The target is a bacterial transcriptional activator domain-containing protein, or possibly one domain of it: MHSDTWRAMVKKVSAICVTGQFKRLQRELEELYRRAGVPEPAVQAYQDALLSLLADDDDAVSMMSH

The starting binder is a nanobody: QLQLVESGGGLVQPGGSLRLSCEASGFTGRIVITGWYRQAPGKQRELVAFILRTGRTNYADSVKGRFTISRDNAKNTVYLQMNSLRPEDTAIYYCATRATSPDDPDALDAYWGKGTPVTVSS

Folding the sequences together gives this model.
């Protein structure tokens, strides 16, 4: 992996984590997971919120996953 | 503007099955969570199941093992397969989403369908 590619990914993740949409999604998921009895609800909510917002090209990612 | 249209509700006998559909259209951002909620007369609306953009799912305890949420990205549709239906599953079922906005990185907007009624009665 080129160092420029790694730095771009770090910037992208960092930018997502400070957005209001990330914070709102994370809070909503954590509440849902706590009510559902999911183990480590804060950790799971953080991971799921980040992964849900990380993809820039849904169609391309979806095609690659199938 | 994002719109959600539910379908597939109806009258069914106990032990029967129904498949609800929630078709999304008019979205410009990304749908990150889609959920099914239900509301019986005189009761508060409750979460039944949800599915994330990642594919992760979650279910209310009252429906685990009987209901399955799934998504068909080609059709922009989320389904709720309801098996082994009981009279207590009688409710209006609503589809809801949370979606991003391309114009506001802080927006995470909520959208609701109009609901589809389900009646489980012998």
């Amino acid at each position: 992996m080129h160092s420029d590619t790694w730095r771009a990914m770090v910037k992208k993740v960092s930018a997502i984590c400070v957005t209001g949409q990330f914070k709102r999604l994370q809070r909503e998921l954590e509440e849902l997971y706590r009510r559902a009895g999911v183990p480590e609800p804060a950790v799971q909510a953080y991971q799921d919120a980040l992964l849900s917002l990380l993809a820039d090209d849904d169609d391309a990612v979806s095609m690659m996953s199938h | 503007q994002l719109q959600l249209v539910e379908s597939g509700g109806g009258l069914v006998q106990p032990g029967g099955s129904l498949r609800l559909s929630c078709e999304a259209s008019g979205f410009t951002g990304r749908i990150v969570i889609t959920g099914w909620y239900r509301q019986a007369p005189g009761k508060q609306r409750e979460l039944v199941a949800f599915i994330l953009r990642t594919g992760r799912t979650n279910y209310a305890d009252s429906v685990k093992g009987r209901f399955t949420i799934s998504r068909d990205n080609a059709k922009n549709t989320v389904y709720l397969q309801m098996n082994s239906l009981r009279p207590e599953d009688t409710a209006i079922y609503y589809c809801a989403t949370r979606a991003t906005s391309p114009d506001d990185p802080d927006a995470l907007d909520a959208y609701w369908g109009k609901g589809t009624p389900v009646t489980v009665s012998s």

The site is largely helical. The binder's CDR2 loop covers target Leu29, Leu32 and Tyr33 and reaches target Asp48, Leu51 and Ser52, while CDR3 meets target Gly20, Gln21, Arg24, Leu25 and Glu28. Residues belong to the binder unless marked as the target's, and numbering is sequential rather than by an antibody scheme. All structures and outcomes here are computed, not measured. Each mutant is built on and compared with the running best, initially the starting binder.

What happens on changing arginine 53 to phenylalanine and arginine 98 to glycine?

Prediction: The mutant ranks far lower. Arg53 rested on target Ser52 and Arg98 formed a salt bridge with target Glu28; now the binder cannot be reliably placed. The lost charge pair is a plausible cause, though neither mutation is isolated.

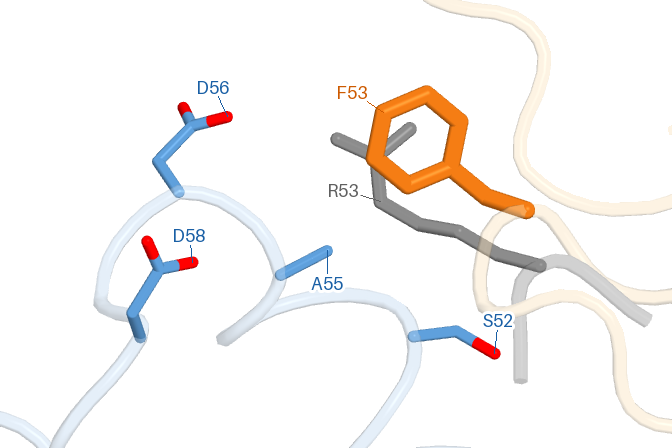
Arginine 53 to phenylalanine near target Ser52 and Asp56, with the old side chain gray, the new orange and target residues blue. Throughout, dashed lines are the polar contacts of just the one model drawn; the text counts only contacts that most of the models share.

How about leucine 52 to tyrosine with alanine 107 to aspartate?

Prediction: Binding is expected to weaken greatly, and no dependable complex emerges. Leu52 lay against target Leu29 and Asp48, whereas Ala107 only grazed the target. Tyrosine may be too bulky for that space.

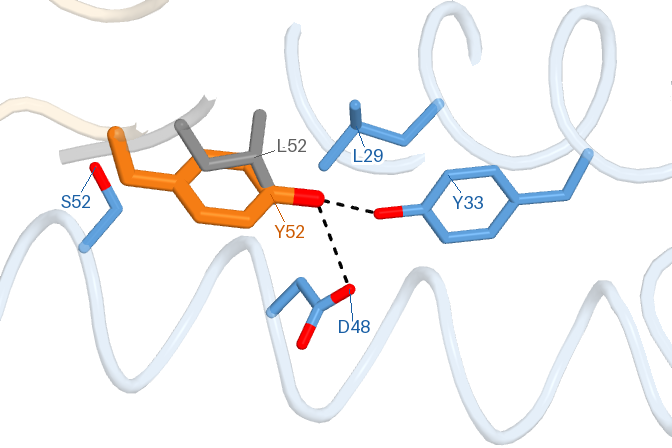
Leucine 52 to tyrosine near target Leu29 and Asp48.

What comes of arginine 53 to asparagine plus threonine 54 to leucine?

Prediction: The ranking hardly moves, so neither is kept. Asn53 adds hydrogen bonds to target Ser52, and Leu54 extends the packing from target Leu51 to target Asp48 and Ser52. Other contacts shift too, with no net benefit.

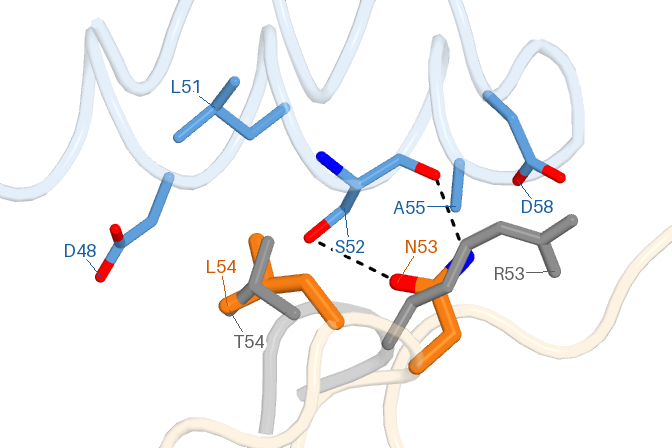
Arginine 53 to asparagine and threonine 54 to leucine near target Asp48, Leu51 and Ser52.

Where do aspartate 106 to tyrosine and leucine 108 to arginine lead?

Prediction: This mutant is far inferior by the score, with no trustworthy placement. Asp106 hydrogen-bonded to target Gly20 and Arg24, and Leu108 covered target Gln21, Arg24 and Leu25. A positive charge beside the target's arginine and leucine may be unwelcome.

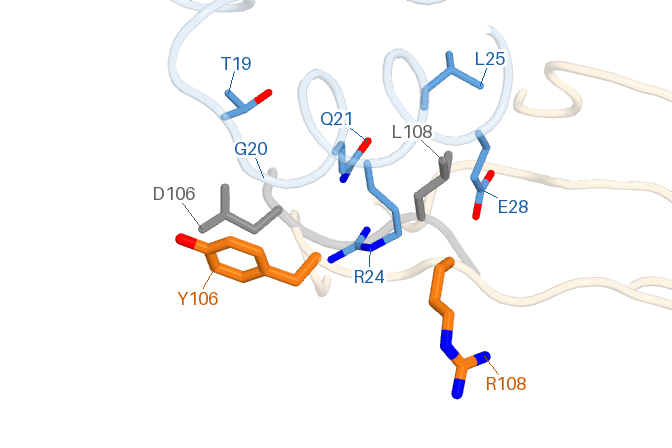
Aspartate 106 to tyrosine and leucine 108 to arginine near target Gly20, Arg24 and Leu25.

What does asparagine 58 to valine do?

Prediction: It ranks higher and becomes the running best. Asn58 merely brushed target Ala36 and Val38, while Val58 packs against target Tyr33. A compact nonpolar side chain probably suits that ring better than a polar amide does. CDR3 also rearranges its hydrogen bonds to target Gln21.

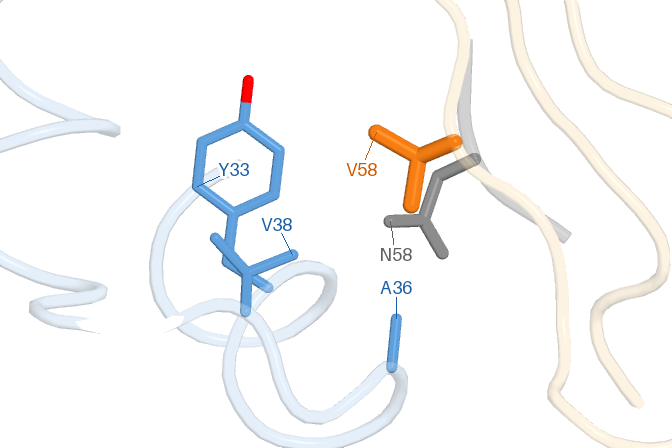
Asparagine 58 to valine near target Tyr33, Ala36 and Val38.

How do arginine 30 to leucine and leucine 108 to valine fare?

Prediction: Together they are predicted to weaken binding. Leu30 cannot make arginine's hydrogen bond to the backbone of target Leu53, and the shorter Val108 touches target Gln21 instead of target Arg24 and Leu25. Either loss could matter.

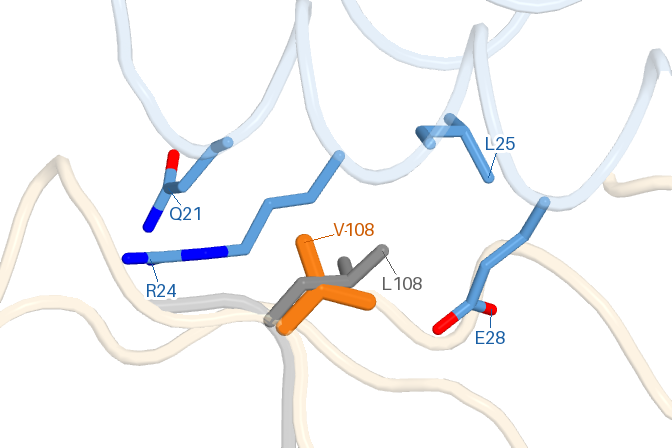
Leucine 108 to valine near target Gln21, Arg24 and Leu25.

What about serine 101 to aspartate?

Prediction: It ranks about level and is not retained. A backbone hydrogen bond to target Gln21 fades to a glancing contact, suggesting that this bond contributes little.

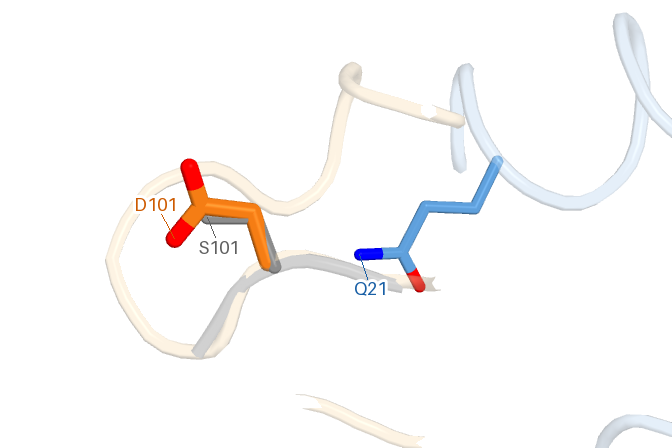
Serine 101 to aspartate near target Gln21.

What follows from leucine 52 to alanine with serine 101 to threonine?

Prediction: Modelled binding is about unchanged, and the running best stands. Ala52 gives up packing against target Asp48, and Thr101 loses the bond to target Gln21. Thr54 gains a hydrogen bond to target Asp48, which may compensate.

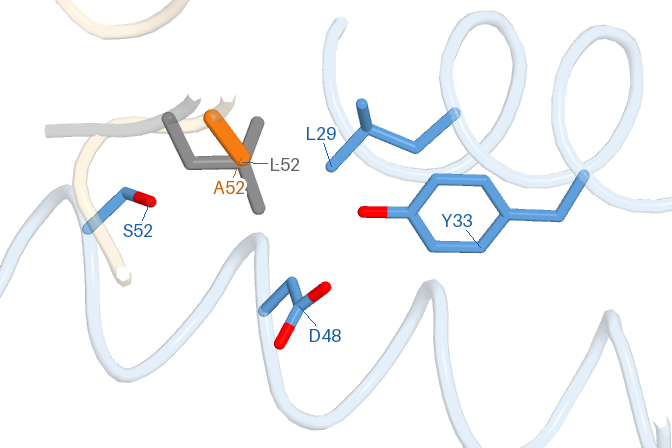
Leucine 52 to alanine near target Leu29, Tyr33 and Asp48.

How does isoleucine 33 to lysine do alongside alanine 107 to threonine?

Prediction: The pair is superior by the score, and both are carried forward. Ile33 touched target Leu25 and Leu29; Lys33 instead forms a salt bridge with target Glu28. Thr107 keeps alanine's backbone bond to target Gln21. The new charge pair is a likely contributor, although Pro105 also gains contacts and the credit cannot be separated.

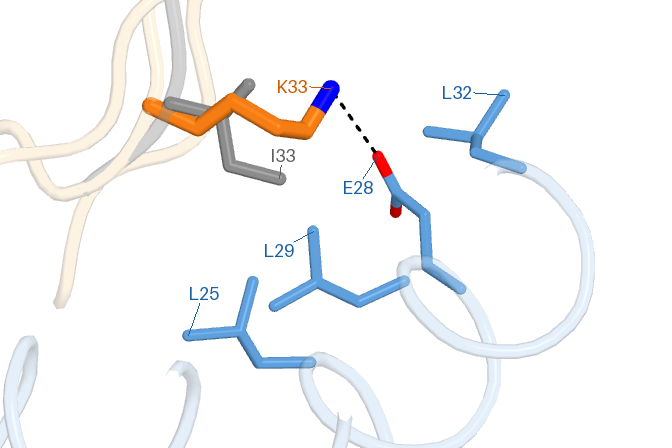
Isoleucine 33 to lysine near target Leu25, Glu28 and Leu29.

And glycine 29 to serine with leucine 52 to valine?

Prediction: They are predicted to strengthen binding, and both join the running best. Position 29 has no lasting target contact before or after. Val52 stays against target Leu29 but leaves target Asp48, perhaps making room for the hydrogen bond Thr54 now forms there. Arg30 also gains bonds to the backbone of target Leu53 and Leu54.

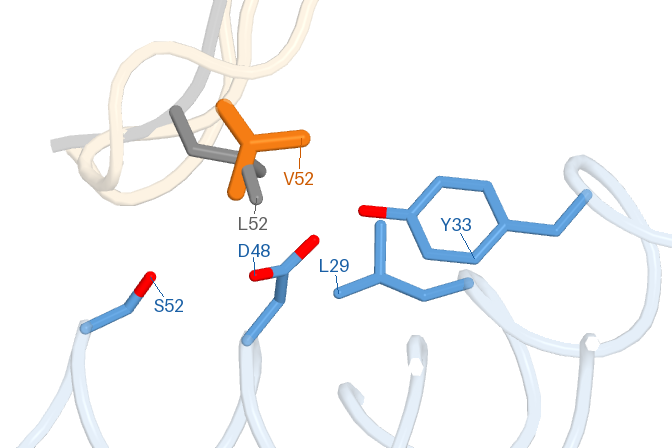
Leucine 52 to valine near target Leu29 and Asp48.

What results from arginine 30 to leucine plus valine 52 to tyrosine?

Prediction: The mutant ranks much lower and has no credible bound arrangement. Arg30 bonded to the target backbone from Ser52 to Leu54, which a leucine side chain cannot do. Tyrosine may again crowd the space beside target Leu29.

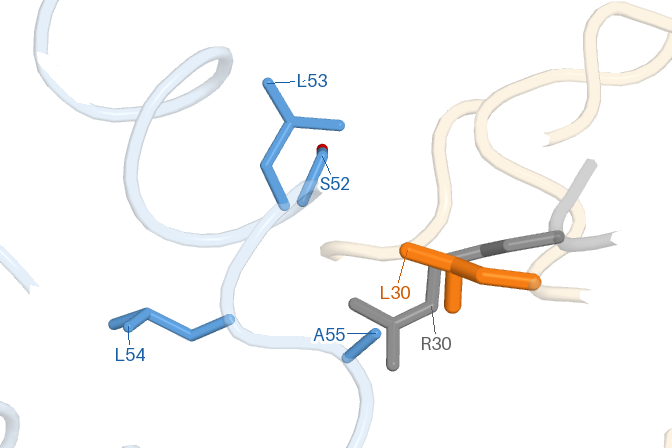
Arginine 30 to leucine near target Ser52, Leu53 and Leu54.

What is the effect of phenylalanine 50 to isoleucine?

Prediction: It roughly ties, so Phe50 stays. The ring contacted target Leu32 and Tyr33, while isoleucine retains only the former. Val58 now also reaches target Leu32, possibly offsetting the loss.

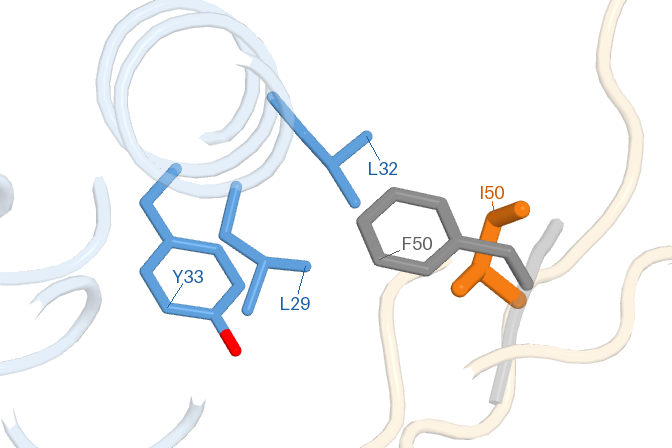
Phenylalanine 50 to isoleucine near target Leu32 and Tyr33.

How about valine 58 to phenylalanine with serine 101 to histidine?

Prediction: By the score, this is greatly inferior. Phe58 lies against target Ala36 instead of target Tyr33, and Lys33 loses packing with target Glu28 and Leu32. Position 101 only skims target Gln21 either way, so the larger ring at 58 is the likelier cause.

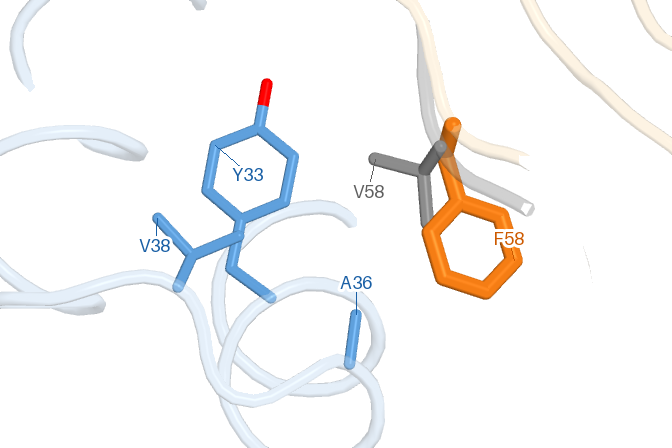
Valine 58 to phenylalanine near target Tyr33 and Ala36.

Where does arginine 30 to leucine rank when paired with arginine 98 to tyrosine?

Prediction: It ranks lower. Leu30 touches target Leu53 but forfeits the hydrogen bonds to the target backbone. Tyr98 replaces the salt bridge to target Glu28 with a hydrogen bond. Both keep contact, yet probably complement these polar groups less well.

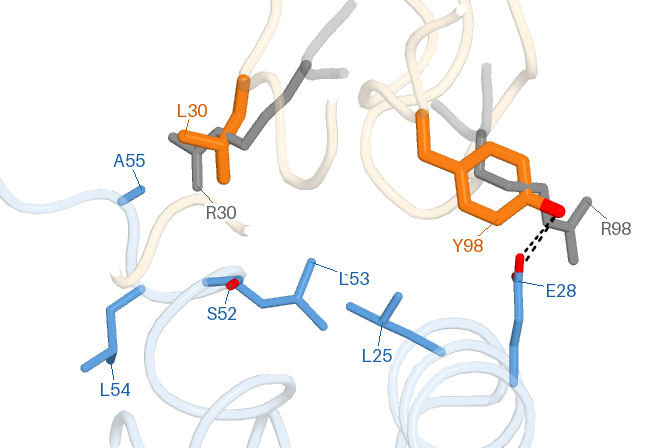
Arginine 30 to leucine and arginine 98 to tyrosine near target Leu53 and Glu28.

What does arginine 56 to tyrosine bring?

Prediction: Expected binding is much the same, and Arg56 remains. Tyrosine loses the salt bridge to target Asp48 and the hydrogen bond to target Gln44, but lies against target Tyr33, Val38 and Gln44. Aromatic packing seems able to stand in here.

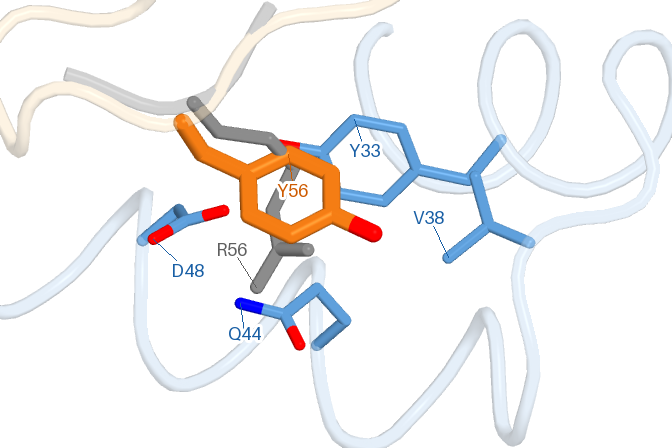
Arginine 56 to tyrosine near target Tyr33, Val38 and Gln44.

What of arginine 56 to isoleucine with proline 105 to leucine?

Prediction: Binding is predicted to weaken sharply. Arg56 engaged target Tyr33, Gln44 and Asp48, and the Pro105 backbone bonded to target Gln21. With no reliable structure for the mutant, contacts cannot show which mutation is responsible.

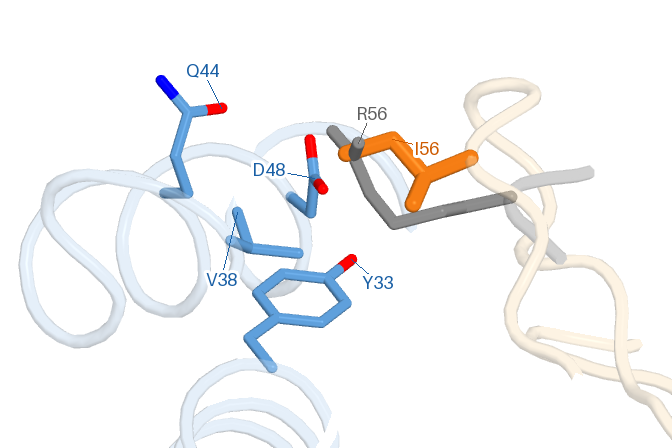
Arginine 56 to isoleucine near target Tyr33, Gln44 and Asp48.

And arginine 56 to tyrosine with proline 105 to asparagine?

Prediction: The result is about even, and neither is adopted. Tyr56 again trades polar bonds for packing. Asn105 keeps a backbone bond to target Gln21 and adds one to target Gly20, so proline itself appears dispensable.

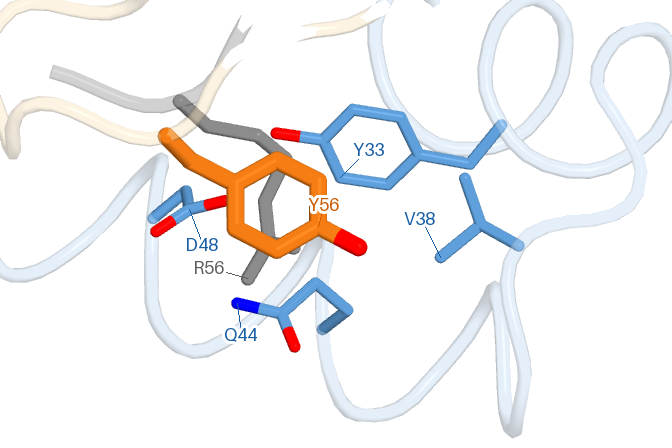
Arginine 56 to tyrosine near target Tyr33, Val38 and Asp48.

How do valine 58 to leucine and aspartate 106 to histidine fare?

Prediction: They rank lower. Leu58 spreads beyond target Tyr33 to target Leu32 and Ala36, while Lys33 loses packing. His106 exchanges aspartate's bonds to target Gly20 and Arg24 for contacts with target Thr19 and Gln21. Either mutation could account for the drop.

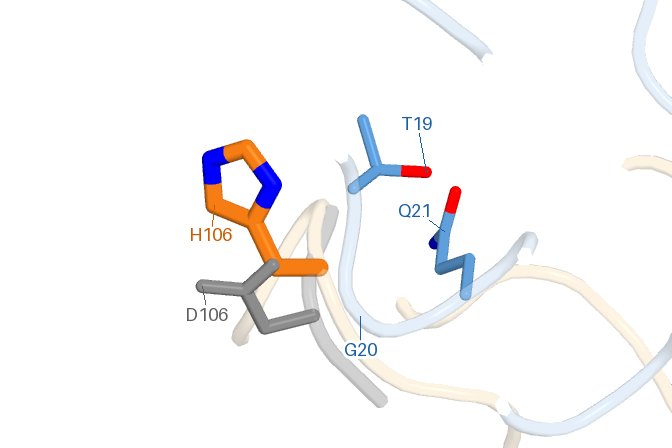
Aspartate 106 to histidine near target Thr19, Gly20 and Gln21.

The overall best combines asparagine 58 to valine, isoleucine 33 to lysine, alanine 107 to threonine, glycine 29 to serine and leucine 52 to valine. It ranks far higher than the start, and its interface is predicted with moderate confidence.

Its sequence is: QLQLVESGGGLVQPGGSLRLSCEASGFTSRIVKTGWYRQAPGKQRELVAFIVRTGRTVYADSVKGRFTISRDNAKNTVYLQMNSLRPEDTAIYYCATRATSPDDPDTLDAYWGKGTPVTVSS

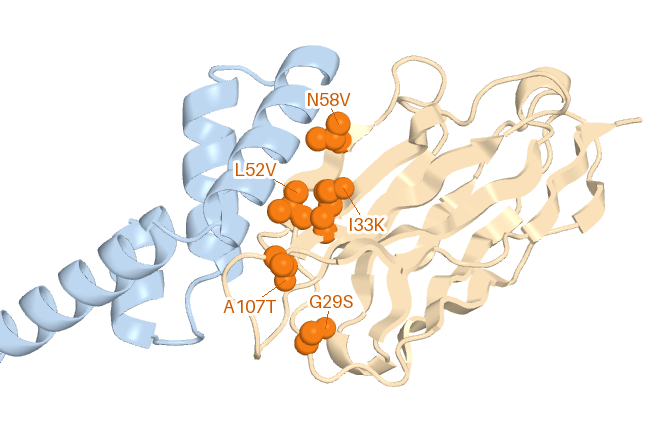
The final complex, with the target pale blue, the binder pale orange and side chains that differ from the start as orange spheres.

The predictions favor a compact nonpolar center with polar partners around it. Val52 meets target Leu29, Val58 meets target Tyr33, and phenylalanine or isoleucine at 50 covers target Leu32. Positive Lys33 and Arg98 pair with target Glu28, Arg30 donates hydrogen bonds to the target backbone from Ser52 to Leu54, and Thr54 and Arg56 engage target Asp48, though tyrosine serves about as well at 56. In CDR3, the favored design keeps Asp106 at target Gly20 and Leu108 against target Arg24 and Leu25, while position 101 tolerates aspartate or threonine.

The predictions disfavor tyrosine at 52, phenylalanine or leucine at 58, and the tested replacements of Arg30, Arg98, Asp106 and Leu108. Each of these warnings comes from paired mutations, so the blame on any one position remains an inference.